# Mutating a nanobody against a Schistosoma XRCC4 domain protein

The target is the XRCC4 N-terminal domain-containing protein from Schistosoma rodhaini.

Target sequence: MQIKLCGDAKISGYTVIFVYHENSISITAIKNGLWHTVVDSAKLDELCDLVKQTRNQYTQNLSESFSSSDPSSCFTLREEGANLNFVWSKEIKKGIKVSIYILNAILDHLRMFSLTTFI

Starting nanobody, numbered sequentially along the chain: QVQLQESGGGLVQAGGSLRVSCAASGRVGPIKLMAWFRQAPGKEREFLAAMFDDTTPFYGDSVRGRFTISRDYAKNSVDLQLDGLRPEDTAVYYCAAIADRPGGSSGDPAVYWGQGTQVTVSS

Backbone model:
């Protein structure tokens, strides 16, 4: 049985949803369309190693930060062409603007299939 | 190939309720997310609600508390219950699904859209 964590937040006018399921994190941003990416298990291990956290620590921290319970966390979404760049960063020292990237991912704009194209 | 079909739209008086349904058919891989949107004439498409992995609902700000997304396993559909309807809710309601492409590798997701169902709310 897999532990499942999820959360949602408003970021830059998008509804952003994360889901941790089956050892991967899915990130979906929604406004007038859908943007999506998956941080697979291998990439998640790399991220955990970079920030010196276990997978449980990493995913719990993400869940808590999305709920706005960590004032040192910052989430941004920036438009990059048709895609979105999602960044989760954390301030390291109070009063000094030094932050580390906890997650930096490109959410791909999901193309719409037209039903007339299939008919 | 995934096909989505909306149903349940119609004409209703203000204050009334409707239930719209979205059924998926065709060669469907695991659906990661089913979502409802709407679009009124001259406006951008607006997110209403989503259900991830058939279990977890998420709502847009403008409809929180009035609309309820749910899964109907018997009909293999994702429904949106529309309560407290107002004339400004008049729009075409679309469902969308994120699923892997037919014949593609796992992790190759695409979005599939239905044709929409009209909801008209009169004064």
């Amino acid at each position: 049985m897999q532990i499942k964590l999820c959360g949602d937040a408003k970021i830059s006018g998008y509804t952003v949803i994360f889901v941790y399921h089956e050892n991967s994190i899915s990130i979906t941003a929604i406004k007038n369309g859908l943007w999506h990416t998956v941080v697979d298990s291998a990439k998640l291990d790399e991220l955990c190693d970079l920030v010196k956290q276990t997978r449980n620590q990493y995913t719990q921290n993400l869940s808590e930060s999305f709920s706005s319970s960590d004032p040192s966390s910052c989430f941004t979404l920036r438009e990059e062409g048709a895609n979105l760049n999602f960044v989760w960063s954390k301030e390291i020292k109070k009063g000094i603007k030094v932050s580390i990237y906890i997650l930096n991912a490109i959410l791909d704009h999901l193309r719409m299939f037209s039903l007339t194209t299939f008919i | 190939q995934v096909q989505l079909q909306e149903s349940g739209g119609g004409l209703v008086q203000a204050g009334g309720s409707l239930r719209v349904s979205c059924a998926a058919s065709g060669r469907v891989g695991p659906i990661k997310l089913m979502a409802w949107f709407r679009q009124a004439p001259g406006k951008e498409r607006e997110f209403l609600a989503a259900m991830f992995d058939d279990t977890t609902p998420f709502y847009g700000d403008s409809v929180r508390g009035r609309f309820t997304i749910s899964r109907d396993y018997a009909k293999n559909s994702v429904d949106l219950q529309l309560d407290g309807l107002r004339p400004e809710d008049t729009a075409v309601y679309y469902c969308a699904a994120i699923a892997d492409r037919p014949g593609g590798s796992s992790g190759d997701p695409a979005v599939y859209w239905g044709q929409g169902t009209q909801v008209t709310v009169s004064s």

All structures and binding effects described here are computed predictions, not experimental measurements.

## Round 1

The first mutation is T to P at position 56, in CDR2, where threonine only grazes target C6. Next to the starting design, this variant is predicted to bind better, and it becomes the working design.

Proline grazes C6 too. The gains lie elsewhere: binder F52 reaches target I17, and binder R101 and P102 settle against target F113. Proline restricts the backbone, so it may steady CDR2 in a useful shape.

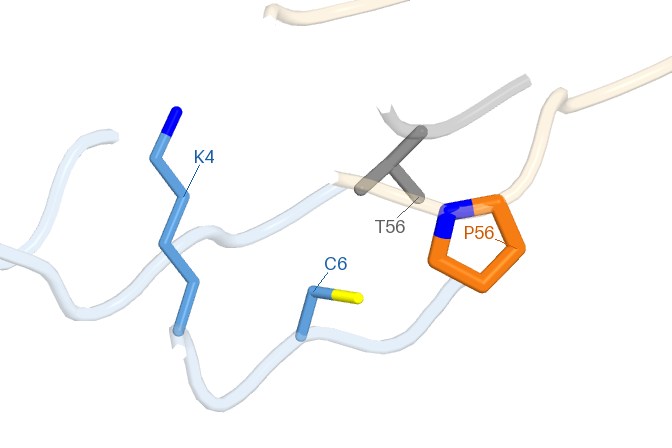
T to P at position 56 near target K4 and C6, with the old side chain gray, the new one orange and target residues blue. Here and below, any dashes link polar atoms that lie close in one sampled model; the text goes by what most predictions agree on, which may be fewer bonds.

## Round 2

Next come L to V at position 33 in CDR1 and V to T at position 111 in CDR3. L33 has no stable contact, while V111 sits against target L34, L110 and R111 and makes a backbone hydrogen bond with F113. The pair weakens predicted binding and is dropped.

The binder repositions, and V33 brushes target T28 and H36. T111 stays on target L34 and hydrogen-bonds to its backbone, but loses valine's other partners. A hydroxyl may suit this leucine-lined patch poorly, although either mutation could be responsible.

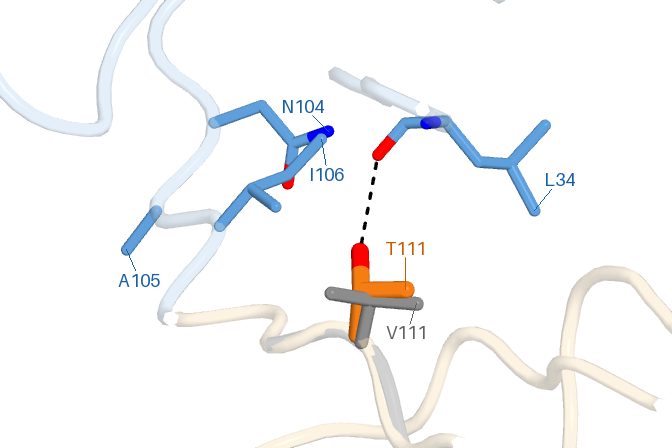
V to T at position 111 with target L34, N104, A105 and I106, the old binder overlaid on the new pose.

## Round 3

Both mutations here fall in CDR2: F to L at position 52 and F to Y at position 58. F52 covers target I17 and V19, and F58 covers C6, D8 and I17. Relative to the working design, computed affinity decreases, so neither is kept.

L52 gives up V19, Y58 gives up C6, and binder F47 leaves target T15. Thinner coverage of these largely nonpolar strands is a plausible cause.

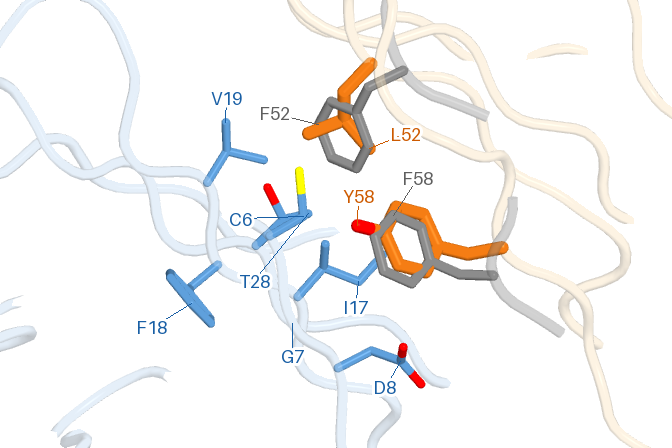
F to Y at position 58 and F to L at position 52, with target C6, D8, I17, V19 and T28.

## Round 4

This round combines T to A at position 55, F to H at position 58 and A to S at position 110. In CDR2, T55 lies against target C6 and V19, near F58 on C6, D8 and I17; in CDR3, A110 meets target F113. The prediction is a much worse binder, and the working design stands.

A55 keeps only C6, and S110 still meets F113. H58 hydrogen-bonds to D8 but leaves C6 and I17. One polar bond probably cannot repay the lost hydrophobic contact.

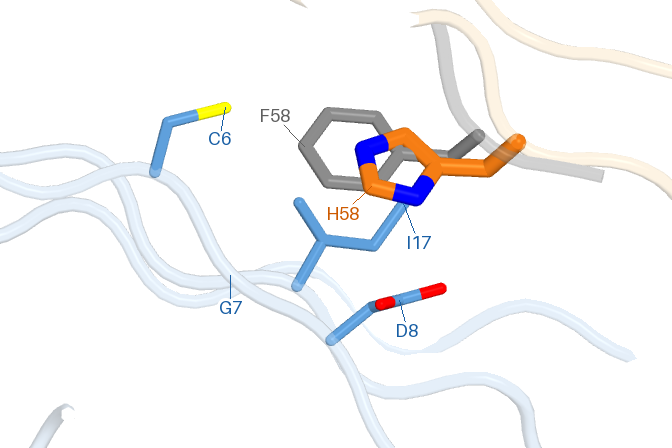
F to H at position 58 with target C6, G7, D8 and I17.

## Round 5

In CDR3 we have R to T at position 101 and Y to F at position 112, where both original residues lean on target F113. The binder bearing them is predicted to perform about like the working design, which stays in place.

Both replacements still reach F113, suggesting that neither the arginine's charge nor the tyrosine's hydroxyl is essential.

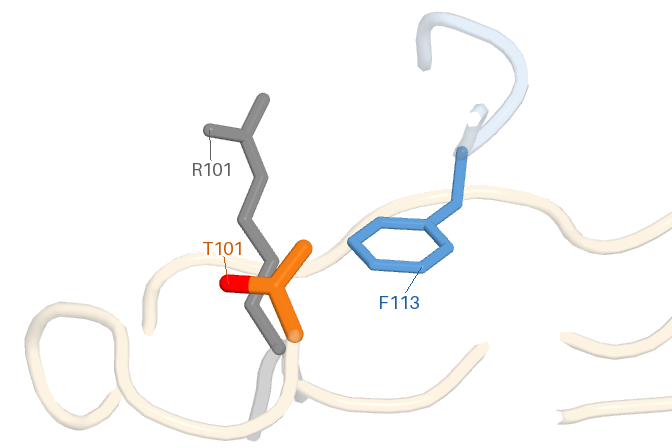
R to T at position 101 beside target F113.

## Round 6

The mutations are F to G at position 52, whose ring covers target I17 and V19, and A to E at position 110, which adjoins target F113. Next to the working design, this variant is expected to bind far worse, and it is discarded.

Neither new residue holds a contact. The binder moves, pulling its F37, F47 and F58 off target L34, T15 and C6, respectively. Glycine may leave a gap, and glutamate is an unlikely partner for a phenyl ring.

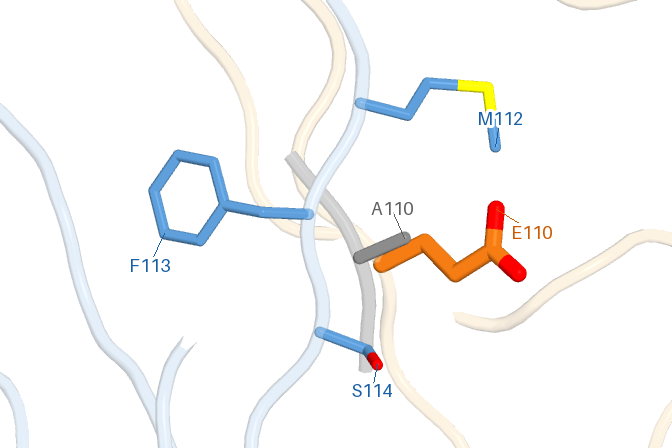
A to E at position 110 with target M112, F113 and S114, the old binder overlaid on the new pose.

## Round 7

F to G at position 52 returns, with F to M at position 58 and I to L at position 98. The phenylalanines share target I17 and the neighboring strand surface, while I98, in CDR3, rests on target L34 and L110. Together these lower predicted binding and are not retained.

G52 again has no partner, M58 misses C6, and L98 turns from the two leucines to target H36. Binder D54 gains a salt bridge with target K4, apparently too little to offset the lost packing.

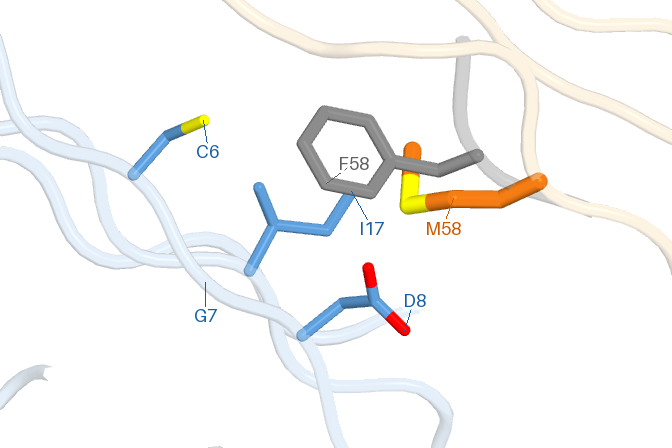
F to M at position 58 with target C6, G7, D8 and I17.

## Round 8

Now we take K to I at position 32, a CDR1 site without a steady contact, and F to Q at position 52, the ring over target I17 and V19. Modelled affinity increases over the working design, and both mutations are carried forward.

I32 lightly touches target H36, and Q52 keeps V19 while releasing I17. These contacts hardly explain the gain. Removing a charge near the interface may help, and position 52 evidently need not be aromatic.

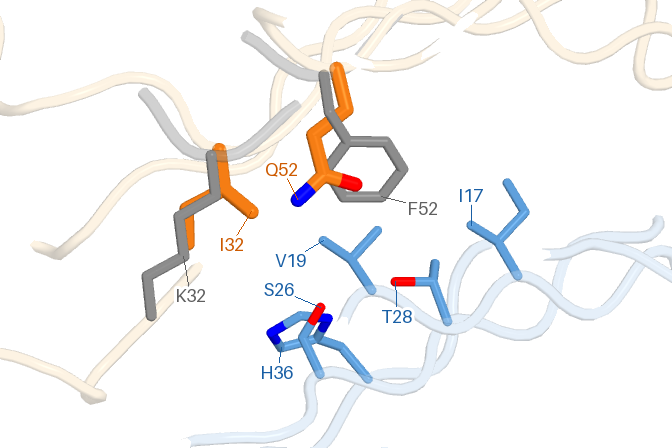
F to Q at position 52 and K to I at position 32, with target I17, V19, S26, T28 and H36.

## Round 9

Two side chains shrink: T to A at position 55, which contacts target C6 and V19, and I to V at position 98, which contacts target L34 and L110. The result is a worse binder by prediction, leaving the working design unchanged.

A55 trades V19 for target I3, and V98 no longer reaches L34. Binder P102 and V111 also lose their packing against target F113 and R111, respectively. The shorter side chains may fill the interface less snugly.

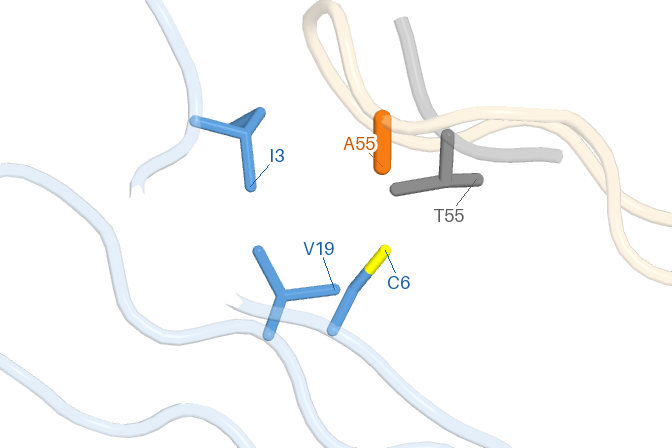
T to A at position 55 with target I3, C6 and V19.

## Round 10

This round makes T to G at position 55, R to H at position 101 and Y to R at position 112. T55 sits on target C6 and V19, and the other two on target F113. The binder bearing all three falls far below the working design in the prediction and is set aside.

G55 and H101 make no stable contact, and R112 only skims F113. The binder shifts, and its V111 loses a backbone hydrogen bond to target R111. Loosening CDR2 and CDR3 together probably accounts for the size of the drop.

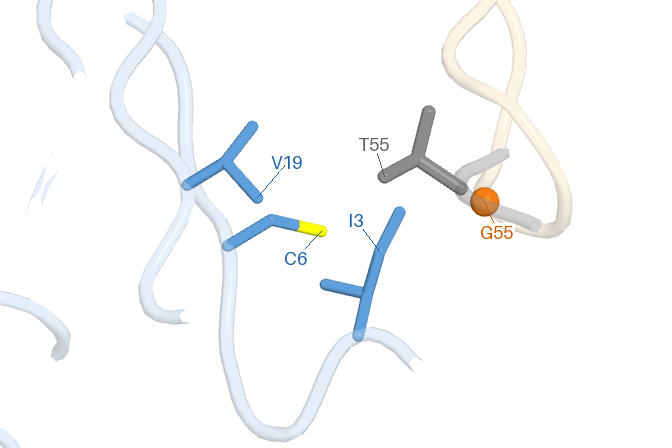
T to G at position 55 with target I3, C6 and V19.

## Round 11

T to A at position 55 and I to V at position 98 return, joined by F to V at position 58. In the working design, T55 contacts target C6 and V19, I98 contacts L34 and L110, and F58 contacts D8 and I17. Next to that design, this variant is predicted to bind about equally well, and it is not adopted.

A55 keeps C6, V98 keeps L110, and V58 preserves both D8 and I17. Compared with round 9, valine at 58 seems to compensate for the other mutations, though the contacts do not show how. A small hydrophobic residue can apparently serve here.

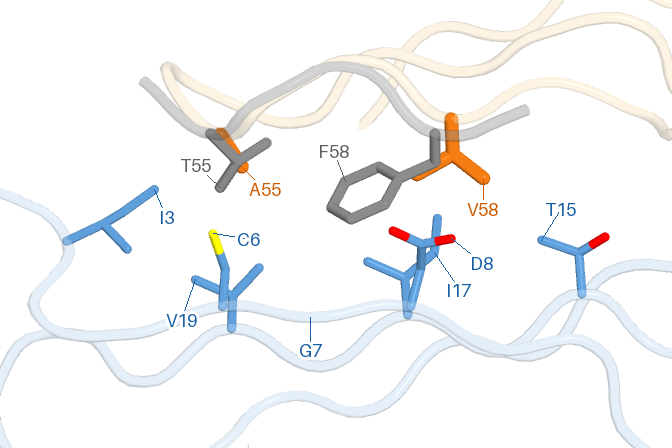
F to V at position 58 and T to A at position 55, with target I3, C6, D8, T15, I17 and V19.

## Round 12

The mutations are Q to V at position 52, D to G at position 54 and P to Y at position 109. Q52 touches target V19, D54 in CDR2 has no steady partner, and P109 in CDR3 touches target L110. The set strengthens predicted binding and gives the new working design.

V52 only grazes V19, but G54 makes a backbone-to-backbone hydrogen bond with target K4. Y109 lies against target H36, as binder I32 now does too. Glycine may let the loop approach K4, and tyrosine offers histidine a broad ring, but their contributions cannot be separated.

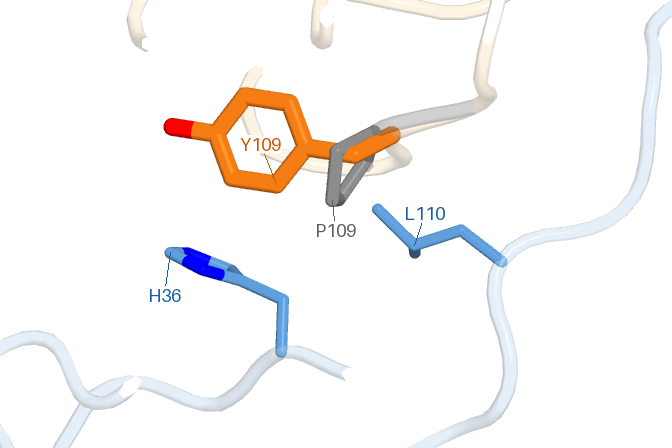
P to Y at position 109 with target H36 and L110.

## Round 13

Three side chains grow: G to W at position 54, A to Y at position 110 and V to L at position 111. G54 bonds to the backbone of target K4, and A110 brushes target R111 and F113. V111 rests on target L34 and L110, with backbone bonds to R111 and F113. Computed affinity decreases sharply from the working design, and the variant is dropped.

W54 spreads over target K4, L5, C6, V19 and H21, Y110 meets F113, and L111 keeps both leucines. However, the backbone bonds to K4 and R111 disappear, and binder R101 and P102 leave F113. The added bulk probably prevents a close backbone approach.

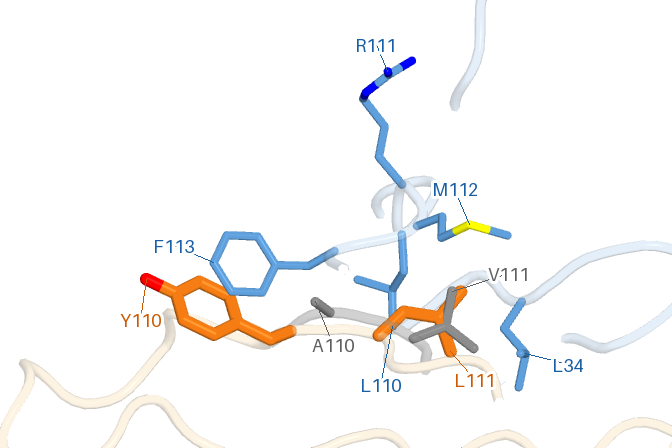
V to L at position 111 and A to Y at position 110, with target L34, L110, R111, M112 and F113.

## Round 14

The single mutation is L to I at position 33, where leucine now rests against target T28. The prediction is a much worse binder, so leucine stays.

I33 still contacts T28, so the contacts do not explain the loss. Isoleucine branches close to the backbone, as does the valine tried in round 2, and that shape may disturb CDR1.

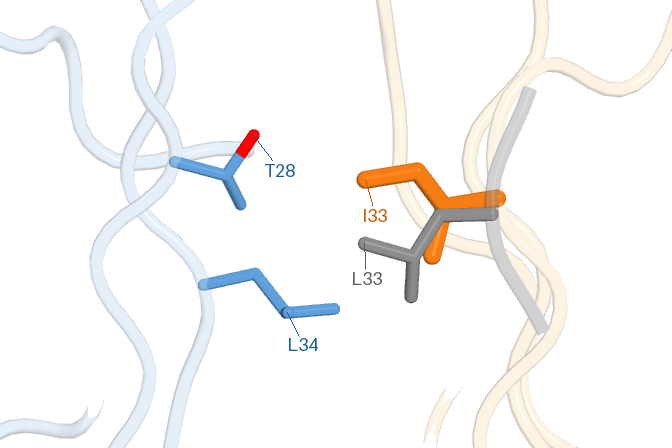
L to I at position 33 with target T28 and L34.

## Round 15

Here we have F to Y at position 58, A to S at position 110 and V to Q at position 111. F58 covers target C6, D8 and I17, A110 brushes target R111 and F113, and V111 combines packing on the target leucines with its backbone bonds. The binder bearing these is predicted to underperform the working design by a wide margin and is not kept.

The binder reorients. Y58 hydrogen-bonds to D8 and gains T15 but loses C6, while S110 comes away. Q111 retains only L110, without the backbone bonds. As in round 2, a polar residue at 111 may be unseating CDR3.

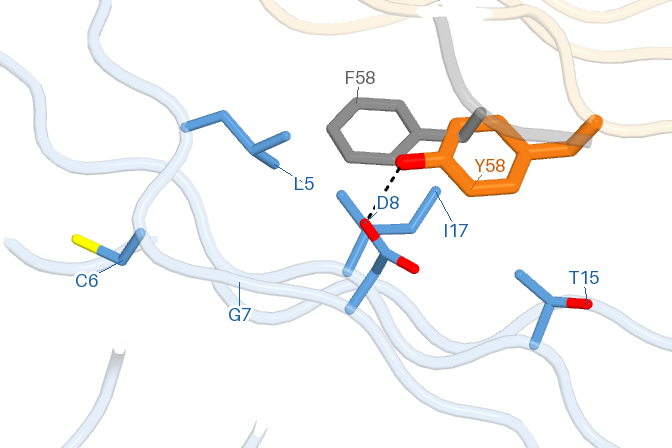
F to Y at position 58 with target L5, C6, G7, D8, T15 and I17.

## Round 16

These mutations all lie in CDR2: V to N at position 52, P to M at position 56 and F to K at position 58. V52 and P56 graze target V19 and C6, respectively, and F58 spans C6, D8 and I17. Next to the working design, this variant is expected to bind far worse, and it is discarded.

No reliable complex emerges, so new contacts cannot be assigned. Losing proline's rigidity while placing a charge over I17 could plausibly unsettle the loop.

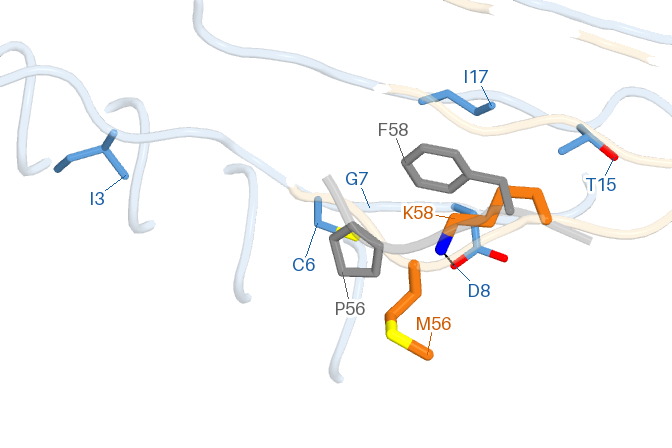
F to K at position 58 and P to M at position 56, with target I3, C6, G7, D8, T15 and I17.

## The final design and what the target wants

The best design comes from round 12 and is predicted to bind far better than the start, with a confidently modelled interface. It carries I32, V52, G54, P56 and Y109.

Final sequence: QVQLQESGGGLVQAGGSLRVSCAASGRVGPIILMAWFRQAPGKEREFLAAMVDGTPPFYGDSVRGRFTISRDYAKNSVDLQLDGLRPEDTAVYYCAAIADRPGGSSGDYAVYWGQGTQVTVSS

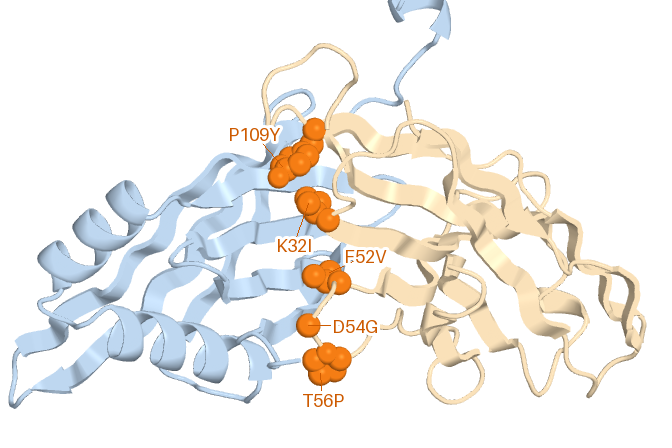
The whole final complex, with the target pale blue, the binder pale orange and side chains that differ from the start as orange spheres.

Along the target strands bearing C6, I17 and V19, the predictions favor a hydrophobic residue at binder position 58, either phenylalanine or possibly valine, together with T55 and P56. Position 52 accepts glutamine or valine in the right company, whereas both glycine variants fare worse. G54 appears to suit backbone pairing with target K4.

In CDR3, they favor I98 and V111 against target L34 and L110, with the V111 backbone bonded to target R111 and F113 and alanine beside it at 110. Target F113 is best kept covered by binder positions 101, 102 and 112, where threonine at 101 and phenylalanine at 112 are tolerated together. Binder I32 and Y109 cover target H36, and leucine at 33 is the clearest individual preference.

The framework contacts are never varied: binder F37 and F47 around target I30, R45 on the N32 backbone, W113 on M112, and the salt bridge from D61 to target K10.

The predictions argue against polar residues at binder positions 58 and 111, early branching at 33, and bulk that displaces backbone hydrogen bonds. Most of these lessons come from combined mutations, so they are less certain for any one position.